The target is DNA polymerase III subunit beta from Gimesia alba.

Target sequence: MQTTIEVEAKLIMAACEILDRGTSNSVDGVHFTRDSKGNLVVVATDGEGMVMYRSESPAPSFNFTIPTKLAKAVKGVKNKYRTAVITAEERGPGQDEKKTQKATVTFNGGTFEDVTLESLARLNGRYPDIADFVRRWREQGEPSGDPSWVRPAFIVKLAKSIRTADYLPAMMRLEHNGVDIAKIVIAKHINVKSPEPNFACLVKPMKRESTCESSDLLNDI

Starting minibinder sequence: GQAAIDAERKALLARYDELMKKVAEKGMSKKLSIQLFELKEKIVDFLQKNAKQLSEKDTAEADNAKERIVEALEKFYFEMGARGLLGPNGEVID

Predicted structure:
């Protein structure tokens, strides 16, 4: 069984900015799925935060995850405006069912520049249940006034990811309740009051173990 | 064809030069920031639409202009935020 997607290299590169080496095995790679309208959605997570980029390209006929090593090979193309063609396939009947899917990433070369990159790797067999994560975010309680603790390394990666995808990273809004999953939105445009509709980010706030009595620098000025 | 692509590229870069000159002479404004944002979107669309036909040099030149626009817009938004002139959805208020 085979599916083929066309995805802008910049979205894979943007997803790669989120990926950490040495995180949970369940979050390795760049995931390709769909929205409710059949559009391709590119997903990456480091286990604590998840970004989603919607493309207007058609979604794959089945969801799949290319491993981080294959996704990072996209950087060898050097032109983020190229389109990656990703073919993912399952092994035929009579193959070991634990034998994994394979993916090839190719970039169509032009007449002026880029070498077509072609790489083959085994697909990751597992990815977090994105619909469940979104459902948990949607069903959590009302926002609270308590501050959220977020990992600064994730924010740095997120800013780089957004810029790589050609979004304007000047402003983010953290929508949180201090306890559970937070949503991060970015401004669509300086004159548009709504968030960017083709970007989503959910982040799990850092657990707050104990209250430290505030003795910060501002209290000593 | 290639001639049309080259003409469009040159027109985008000329518009970039015009708008950035206005920023240098008059400073960034809400009106100029809107024009720059729209130009950034056109440059990105042009680069993606023509990725197979553009040389590495021509891609880099247009992409560099796009990056300079993004930097200018980020600086403007920071300044507006520091002055309390951003609305609740990140829009610049007058």
């Amino acid at each position: 069984m085979q599916t083929t997607i066309e995805v802008e290299a910049k979205l894979i590169m943007a997803a790669c900015e989120i990926l950490d080496r040495g995180t949970s095995n369940s979050v390795d790679g760049v995931h390709f799925t769909r929205d409710s309208k059949g559009n391709l959605v590119v997903v990456a997570t480091d286990g604590e935060g998840m970004v989603m980029y919607r493309s207007e390209s058609p979604a794959p006929s089945f969801n799949f995850t290319i491993p981080t090593k294959l996704a990072k090979a996209v950087k060898g193309v050097k032109n983020k405006y190229r389109t990656a063609v990703i073919t993912a396939e399952e092994r035929g009947p009579g193959q070991d069912e634990k034998k994994t899917q394979k993916a090839t990433v190719t970039f169509n070369g032009g007449t002026f520049e880029d070498v077509t990159l072609e790489s083959l790797a085994r697909l990751n067999g597992r990815y977090p249940d994105i619909a469940d994560f979104v459902r948990r975010w949607r069903e959590q309680g009302e926002p609270s006034g308590d501050p959220s603790w977020v990992r600064p390394a994730f924010i740095v990666k997120l800013a780089k990811s957004i810029r790589t995808a050609d979004y304007l990273p000047a402003m983010m809004r953290l929508e949180h309740n201090g306890v559970d999953i937070a949503k991060i939105v970015i401004a669509k445009h300086i004159n548009v009051k709504s968030p960017e509709p083709n970007f989503a980010c959910l982040v799990k706030p850092m657990k707050r173990e104990s209250t430290c009595e505030s003795s910060d620098l501002l209290n000593d000025i | 064809g290639q001639a049309a692509i080259d003409a469009e590229r040159k027109a985008l870069l000329a518009r970039y030069d015009e708008l950035m000159k206005k920023v240098a002479e008059k400073g960034m404004s809400k009106k100029l920031s809107i024009q720059l944002f729209e130009l950034k979107e056109k440059i990105v669309d042009f680069l993606q639409k023509n990725a197979k036909q553009l040389s590495e040099k021509d891609t880099a030149e247009a992409d560099n202009a796009k990056e300079r626009i993004v930097e200018a817009l980020e600086k403007f938004y920071f300044e507006m935020g520091a002055r309390g002139l951003l609305g609740p959805n990140g829009e610049v208020i007058d």

All structures and outcomes here are computed by a structural model, so they are plausible predictions that no experiment has checked.

What does Phe37→Ile/Glu74→Asp do to the starting binder? Phe37 rests against the target's Leu168 and His189, while Glu74 forms a salt bridge with its Arg163 and touches Pro169 and Ala170. Predicted affinity stays about level, and the starting design remains the parent, the best so far on which each candidate is built. Ile37 meets the target's Ile190 instead, and the shorter Asp74 loses its contacts. A new salt bridge from binder Glu41 to target Lys188 may help offset that loss.

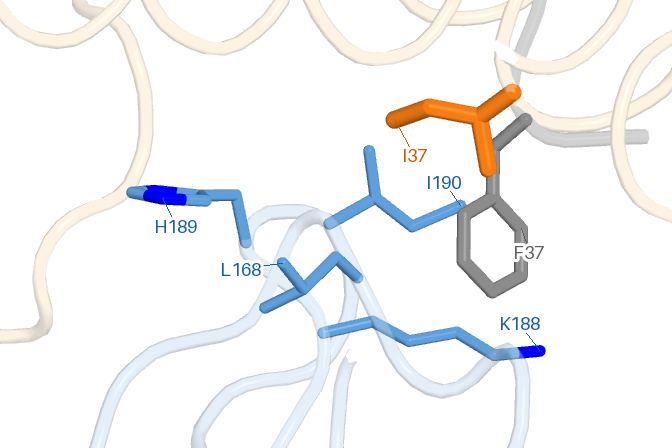
Phe37→Ile, with the old side chain in gray, the new one in orange, and target Leu168, Lys188, His189 and Ile190 in blue. Each close-up shows one of several predicted models, with close polar atoms joined by dashes; only those that persist from model to model count as bonds in the text.

How about Ile34→Glu/Phe37→Gln? Both are hydrophobic residues of the binder's second helix, Ile34 touching the target's Asn191 and Phe37 its Leu168 and His189. This candidate comes out behind in the prediction. Glu34 finds no lasting partner, Gln37 hydrogen bonds to the target backbone at Asn191 and Lys193, and the binder shifts, giving up contacts with target Asp166 and Leu168. The nonpolar side chains probably helped hold it in place.

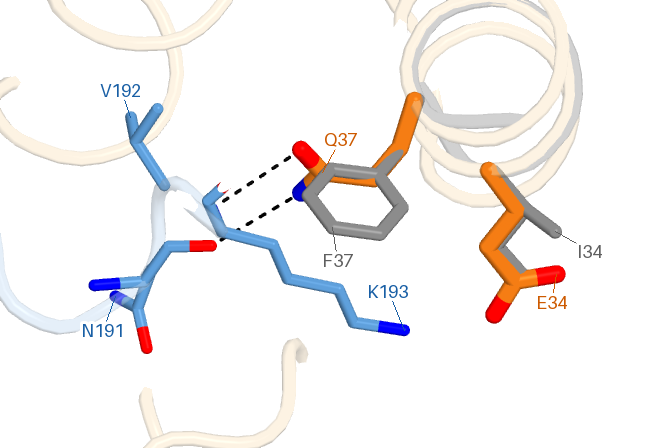
Phe37→Gln/Ile34→Glu near target Asn191, Val192 and Lys193, with the old binder laid onto the new pose.

What follows from Gln48→Met/Asn89→Leu? Gln48 hydrogen bonds to the target's Glu8 and leans on Tyr81; Asn89, in a binder loop, hydrogen bonds to target Arg173 and touches Lys193. Predicted affinity increases, and this candidate becomes the parent. Met48 lies across the target's Glu8, Lys10 and Tyr81, while Leu89 makes no regular contact. Binder Phe37 now meets target Pro169 and Ile190, and Lys40 adds a bond to the backbone of target Leu168. Methionine's flexible, nonpolar chain plausibly suits the tyrosine ring and the carbon stems of the charged pair, though neither swap is tested alone.

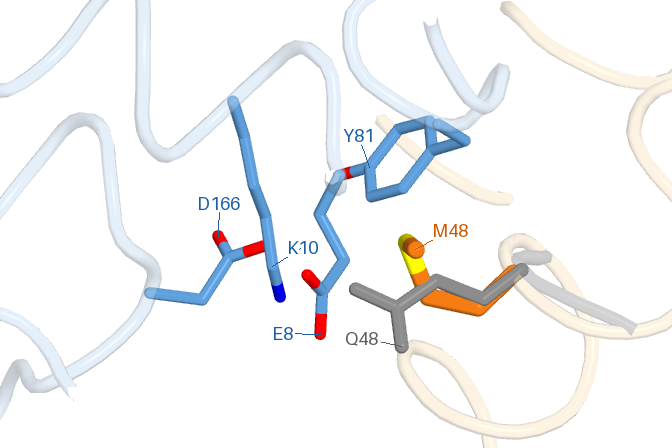
Gln48→Met beside target Glu8, Lys10, Tyr81 and Asp166.

What happens with Met48→Glu/Val70→Ile? Met48 covers the target's Glu8, Lys10 and Tyr81, and Val70, on the binder's third helix, touches target Leu168. The pair is expected to hurt badly. Glu48 forms a salt bridge with Lys10, but sits near the like charge of Glu8 and no longer lies against Tyr81. Ile70 keeps Leu168 and adds target Arg163. Repulsion and lost nonpolar contact at position 48 seem the likelier causes.

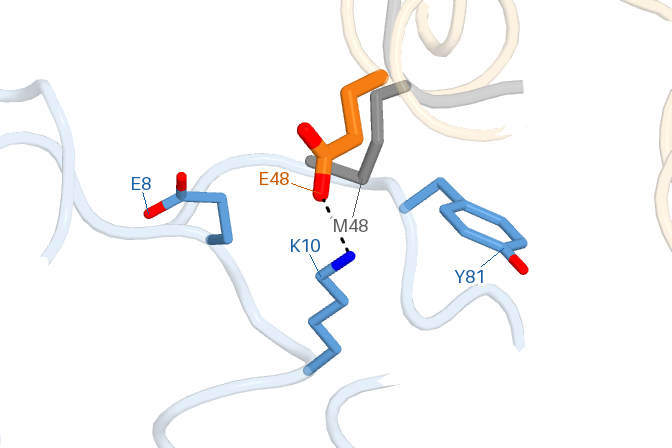
Met48→Glu among target Glu8, Lys10 and Tyr81.

Where does Val44→Ala/Met48→Gly lead? Val44 sits against the target's Asp166, one helical turn from where Met48 meets its Glu8, Lys10 and Tyr81. Predicted affinity decreases sharply. Ala44 only grazes Tyr81 and Asp166, and Gly48 scarcely reaches Tyr81. Shrinking both side chains probably leaves a gap in the interface, and glycine may also loosen the helix.

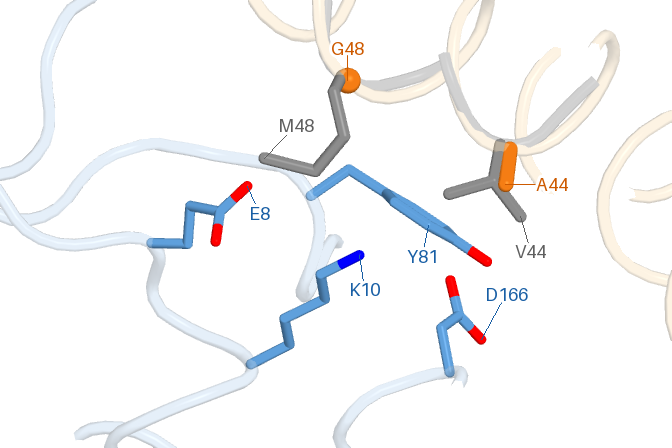
Met48→Gly/Val44→Ala with target Glu8, Lys10, Tyr81 and Asp166.

How does Lys40→Met/Val70→Tyr fare? Lys40 hydrogen bonds to the target backbone at Asp166 and Leu168, and Val70 touches that same leucine. The candidate falls behind the parent in the prediction. Both new side chains contact Leu168, and Tyr70 also reaches target Arg163, but the backbone bonds are gone. Methionine has roughly lysine's length without its amino group, which suggests that this loop wants a hydrogen bond donor.

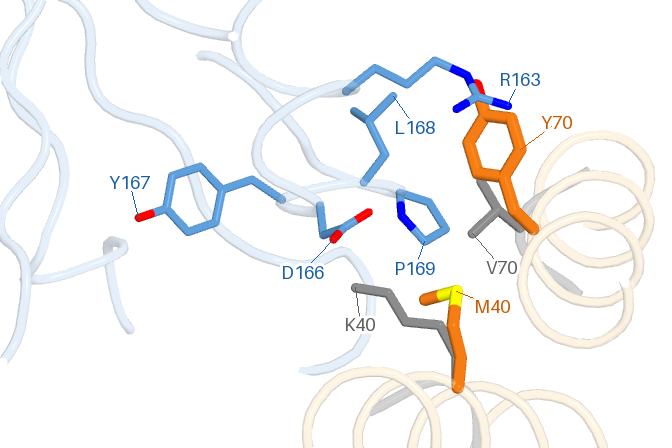
Val70→Tyr/Lys40→Met along target Arg163, Asp166, Tyr167, Leu168 and Pro169.

What should we expect of Ala51→Glu/Glu67→Arg? Ala51 nestles against the target's Tyr81 and Arg82, while Glu67 has no consistent partner in this parent. The swaps are expected to help, and both are carried forward in the new parent. Glu51 keeps alanine's contacts and adds a hydrogen bond to the backbone of target Thr83, and binder Lys52 gains one to the backbone of target Asn108. These bonds offer a likely explanation, but Arg67, though it stays off the target, could contribute indirectly.

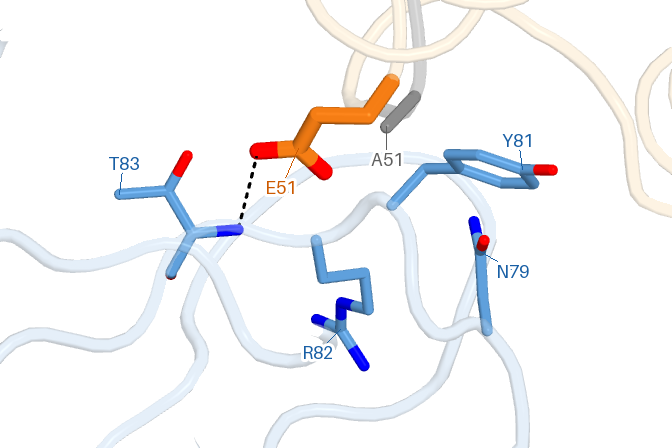
Ala51→Glu beside target Asn79, Tyr81, Arg82 and Thr83.

And Glu51→Val/Tyr77→Arg? Glu51 touches the target's Tyr81 and Arg82 and bonds to its Thr83 backbone; Tyr77 lies against target Pro169 and His189. Here the predicted affinity decreases steeply. Val51 still touches Tyr81 and Arg82 but cannot make the Thr83 bond, and the bonds from binder Lys52 and Leu54 to target Asn108 and Thr111 vanish too. Arg77 keeps His189 and trades Pro169 for target Met171. The lost bonds and the lost aromatic ring may both matter.

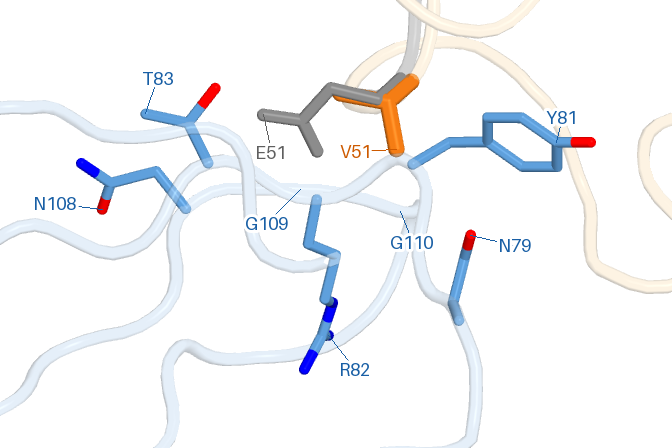
Glu51→Val with target Tyr81, Arg82, Thr83 and Asn108 among the residues drawn.

What comes of Leu47→Tyr/Glu51→Ser? Both old residues touch the target's Tyr81, and Glu51 also reaches its Arg82 and Thr83. In the prediction, this candidate ends up far behind. Tyr47 still meets Tyr81, and Ser51 bonds to that residue's backbone, but the Arg82 and Thr83 contacts disappear, as does the bond from binder Lys52 to target Asn108. Serine appears too short to stand in for glutamate, and the bulkier ring at 47 may add to the cost.

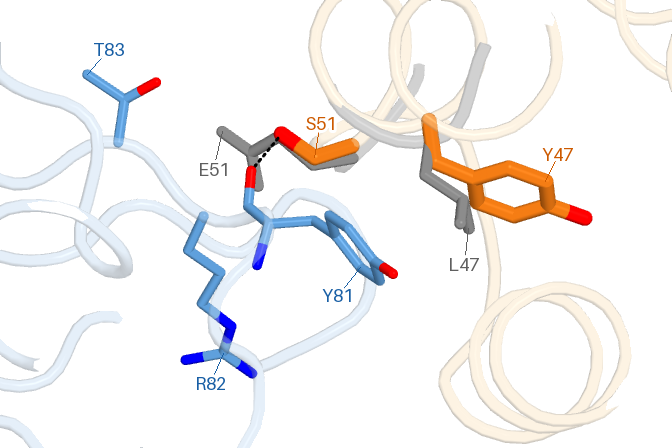
Glu51→Ser/Leu47→Tyr around target Tyr81, Arg82 and Thr83.

What about Asp63→Trp/Leu73→Asp on the third helix? Asp63 touches and hydrogen bonds to the target's Tyr81, and Leu73 rests on its Pro169. This combination is expected to hurt greatly. The model cannot place the binder reliably, so there are no new contacts to interpret. On chemical grounds, tryptophan might crowd Tyr81, and aspartate would put a charge against a nonpolar proline.

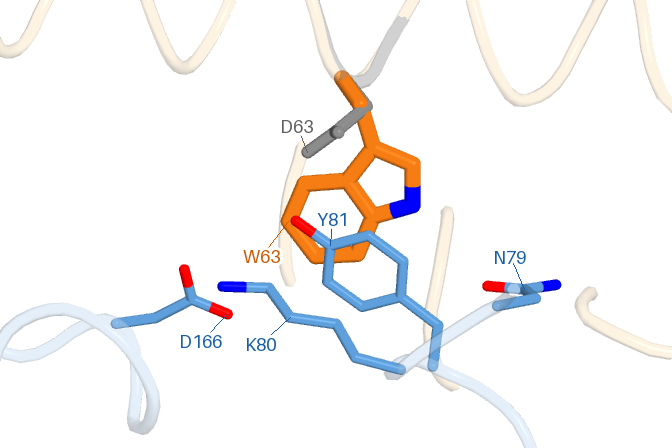
Asp63→Trp near target Asn79, Lys80, Tyr81 and Asp166, with the variant laid onto the earlier design's pose.

How does the prediction respond to Leu54→Val/Glu56→Ile? Leu54, in a binder loop, hydrogen bonds through its backbone to the target's Thr111, and Glu56 touches target Phe112. The candidate comes out roughly even, so the parent stays. Val54 keeps the bond, which needs no particular side chain, while Ile56 loses Phe112. Binder Lys52 trades its bond with target Asn108 for one with Thr111, and binder Glu51 leaves target Tyr81 but gains a salt bridge with Arg82. Gains and losses seem to cancel.

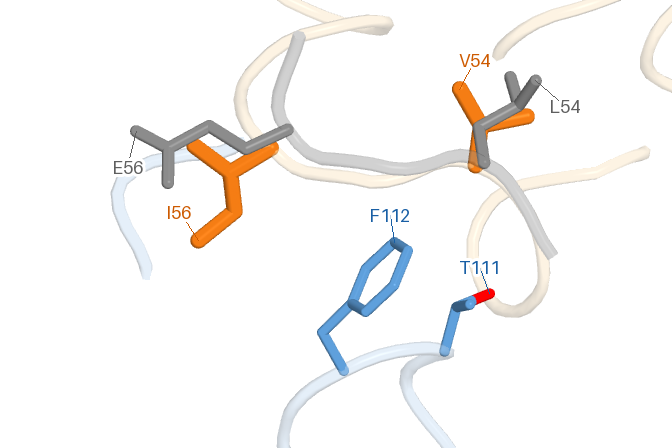
Leu54→Val/Glu56→Ile next to target Thr111 and Phe112.

What do the two rings of Leu47→Phe/Leu54→Phe bring? Leu47 presses against the target's Tyr81, and Leu54 makes its backbone bond to target Thr111. Predicted affinity decreases by a wide margin. Both phenylalanines keep those contacts, yet binder Glu51 and Lys52 lose their bonds to target Thr83 and Asn108, although Lys52 picks up Thr111. The extra bulk may nudge the end of the helix out of position.

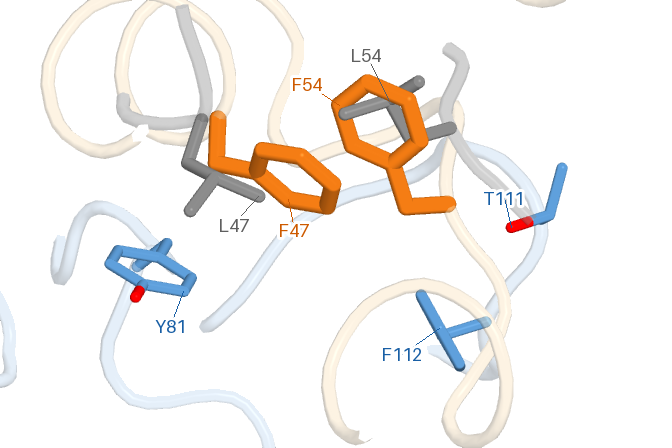
Leu54→Phe/Leu47→Phe with target Tyr81, Thr111 and Phe112.

And if the pair is Leu47→Phe/Met48→Thr? Both old residues touch the target's Tyr81, with Met48 extending to its Glu8 and Lys10. This one is expected to hurt. Phe47 stays on Tyr81, but Thr48 only brushes methionine's three partners, and binder Asp63 no longer rests against the tyrosine. Threonine is probably too short for this site, though Phe47 may share responsibility.

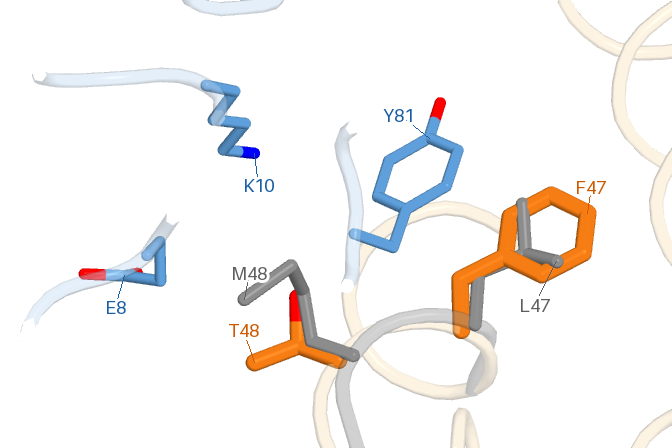
Met48→Thr/Leu47→Phe facing target Glu8, Lys10 and Tyr81.

What is the effect of Ile34→Leu/Glu74→Arg? In this parent, Ile34 has no regular contact, and Glu74 touches the target's Pro169. The prediction puts the candidate behind. Leu34 reaches target His189, but Arg74 hardly meets Pro169. Binder Phe37 also loses target Pro169 and Ile190, and Met48 loses target Glu8. A small rearrangement of the interface may be the cause, although the contacts do not show which swap drives it.

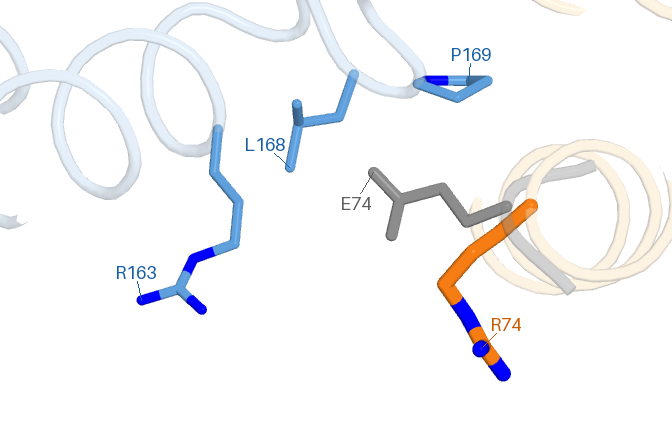
Glu74→Arg near target Arg163, Leu168 and Pro169.

How might Phe37→Asp/Glu51→Val turn out? Phe37 sits among the target's Pro169, Lys188 and Ile190, while Glu51, further along the same helix, engages its Tyr81, Arg82 and Thr83. Predicted affinity decreases drastically, and the model finds no dependable placement for the binder. Putting a charge on a largely nonpolar patch while removing a hydrogen bond acceptor could plausibly unsettle both ends of the interface.

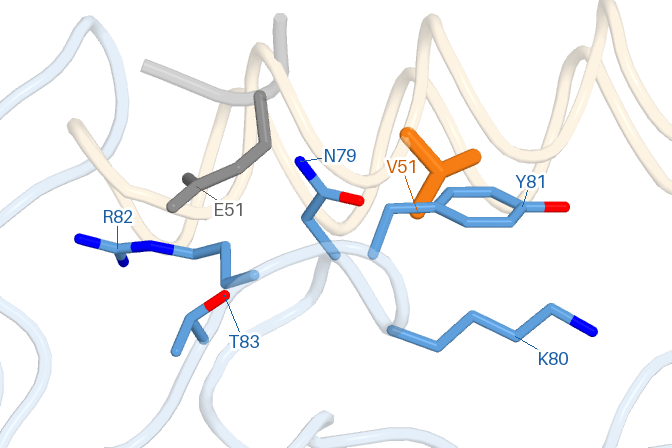
Glu51→Val near target Tyr81, Arg82 and Thr83, with the variant laid onto the earlier design's pose.

What happens with Phe37→Ile/Lys66→Glu? Phe37 touches the target's Pro169, Lys188 and Ile190. Lys66 forms a salt bridge with target Asp166 and a hydrogen bond with Tyr81, despite lying near the target's positive Lys80. The candidate comes out well behind in the prediction. Ile37 keeps only Ile190. Glu66 pairs with target Arg163 but loses the Tyr81 bond and faces the like charge of Asp166. Since Ile37 was tolerated earlier, the charge reversal is the stronger suspect, though that was in a different parent.

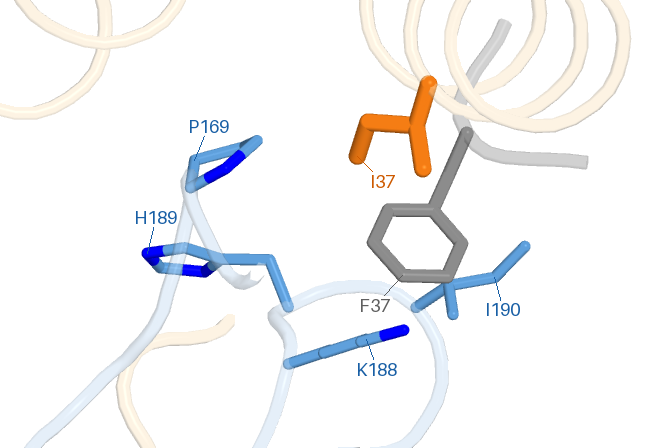
Phe37→Ile with target Pro169, Lys188, His189 and Ile190.

Where does Ile34→Arg/Lys40→His leave the binder? Ile34 makes no lasting contact, and Lys40 bonds to the target backbone at Asp166 and Leu168. These swaps are expected to hurt severely. Arg34 merely skims target Asn191, and His40 makes only glancing contact with lysine's former partners. Binder Phe37 also loses target Ile190, and Lys52 its bond to target Asn108. As with methionine at position 40, the missing backbone bonds are a likely factor.

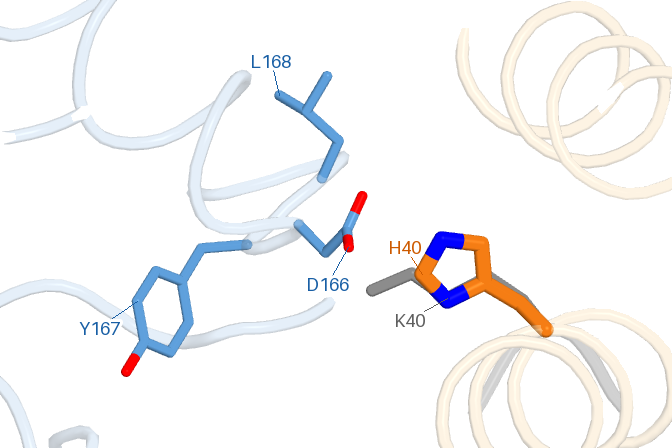
Lys40→His beside target Asp166, Tyr167 and Leu168.

The best design overall carries Gln48→Met/Ala51→Glu/Glu67→Arg/Asn89→Leu. It comes out far ahead of the start in the prediction, and its interface is modelled with confidence.

Final sequence: GQAAIDAERKALLARYDELMKKVAEKGMSKKLSIQLFELKEKIVDFLMKNEKQLSEKDTAEADNAKRRIVEALEKFYFEMGARGLLGPLGEVID

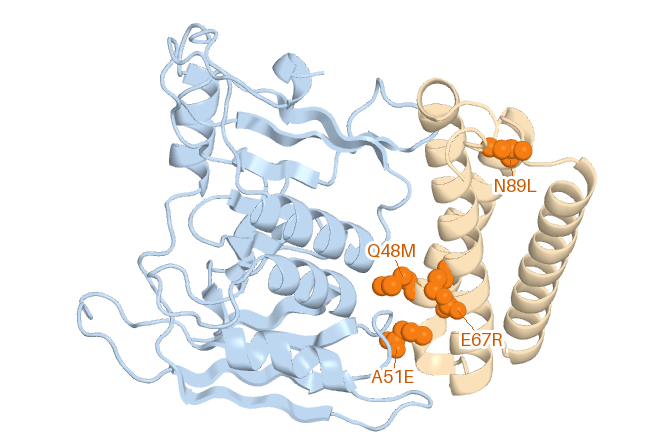
The final complex, with the target in pale blue, the binder in pale orange and the side chains that differ from the start as orange spheres.

Because every candidate pairs two swaps, the preferences of single positions are inferences. Around the target's Tyr81, the predictions favor a snug set of binder residues: leucine at 47, a long nonpolar methionine at 48 that also covers target Glu8 and Lys10, aspartate at 63 for a hydrogen bond, and glutamate at 51 to reach the target's Thr83 backbone. At the target's Asp166 to Pro169 loop, they favor Lys40 as a donor to the backbone, Lys66 as a counter-charge to Asp166, and Val44 against that same residue. Binder Phe37, Val70, Leu73 and Tyr77 supply nonpolar cover across target Leu168, Pro169, His189 and Ile190.

The predictions tolerate valine at binder position 54, where the backbone does the bonding, and isoleucine at 56. They disfavor candidates with short side chains at 48 or 51, aromatic rings at 47, replacements for Lys40, polar or charged residues at 37 or 73, and acids at 48 or 66, where a new salt bridge comes with a like-charged neighbor on the target.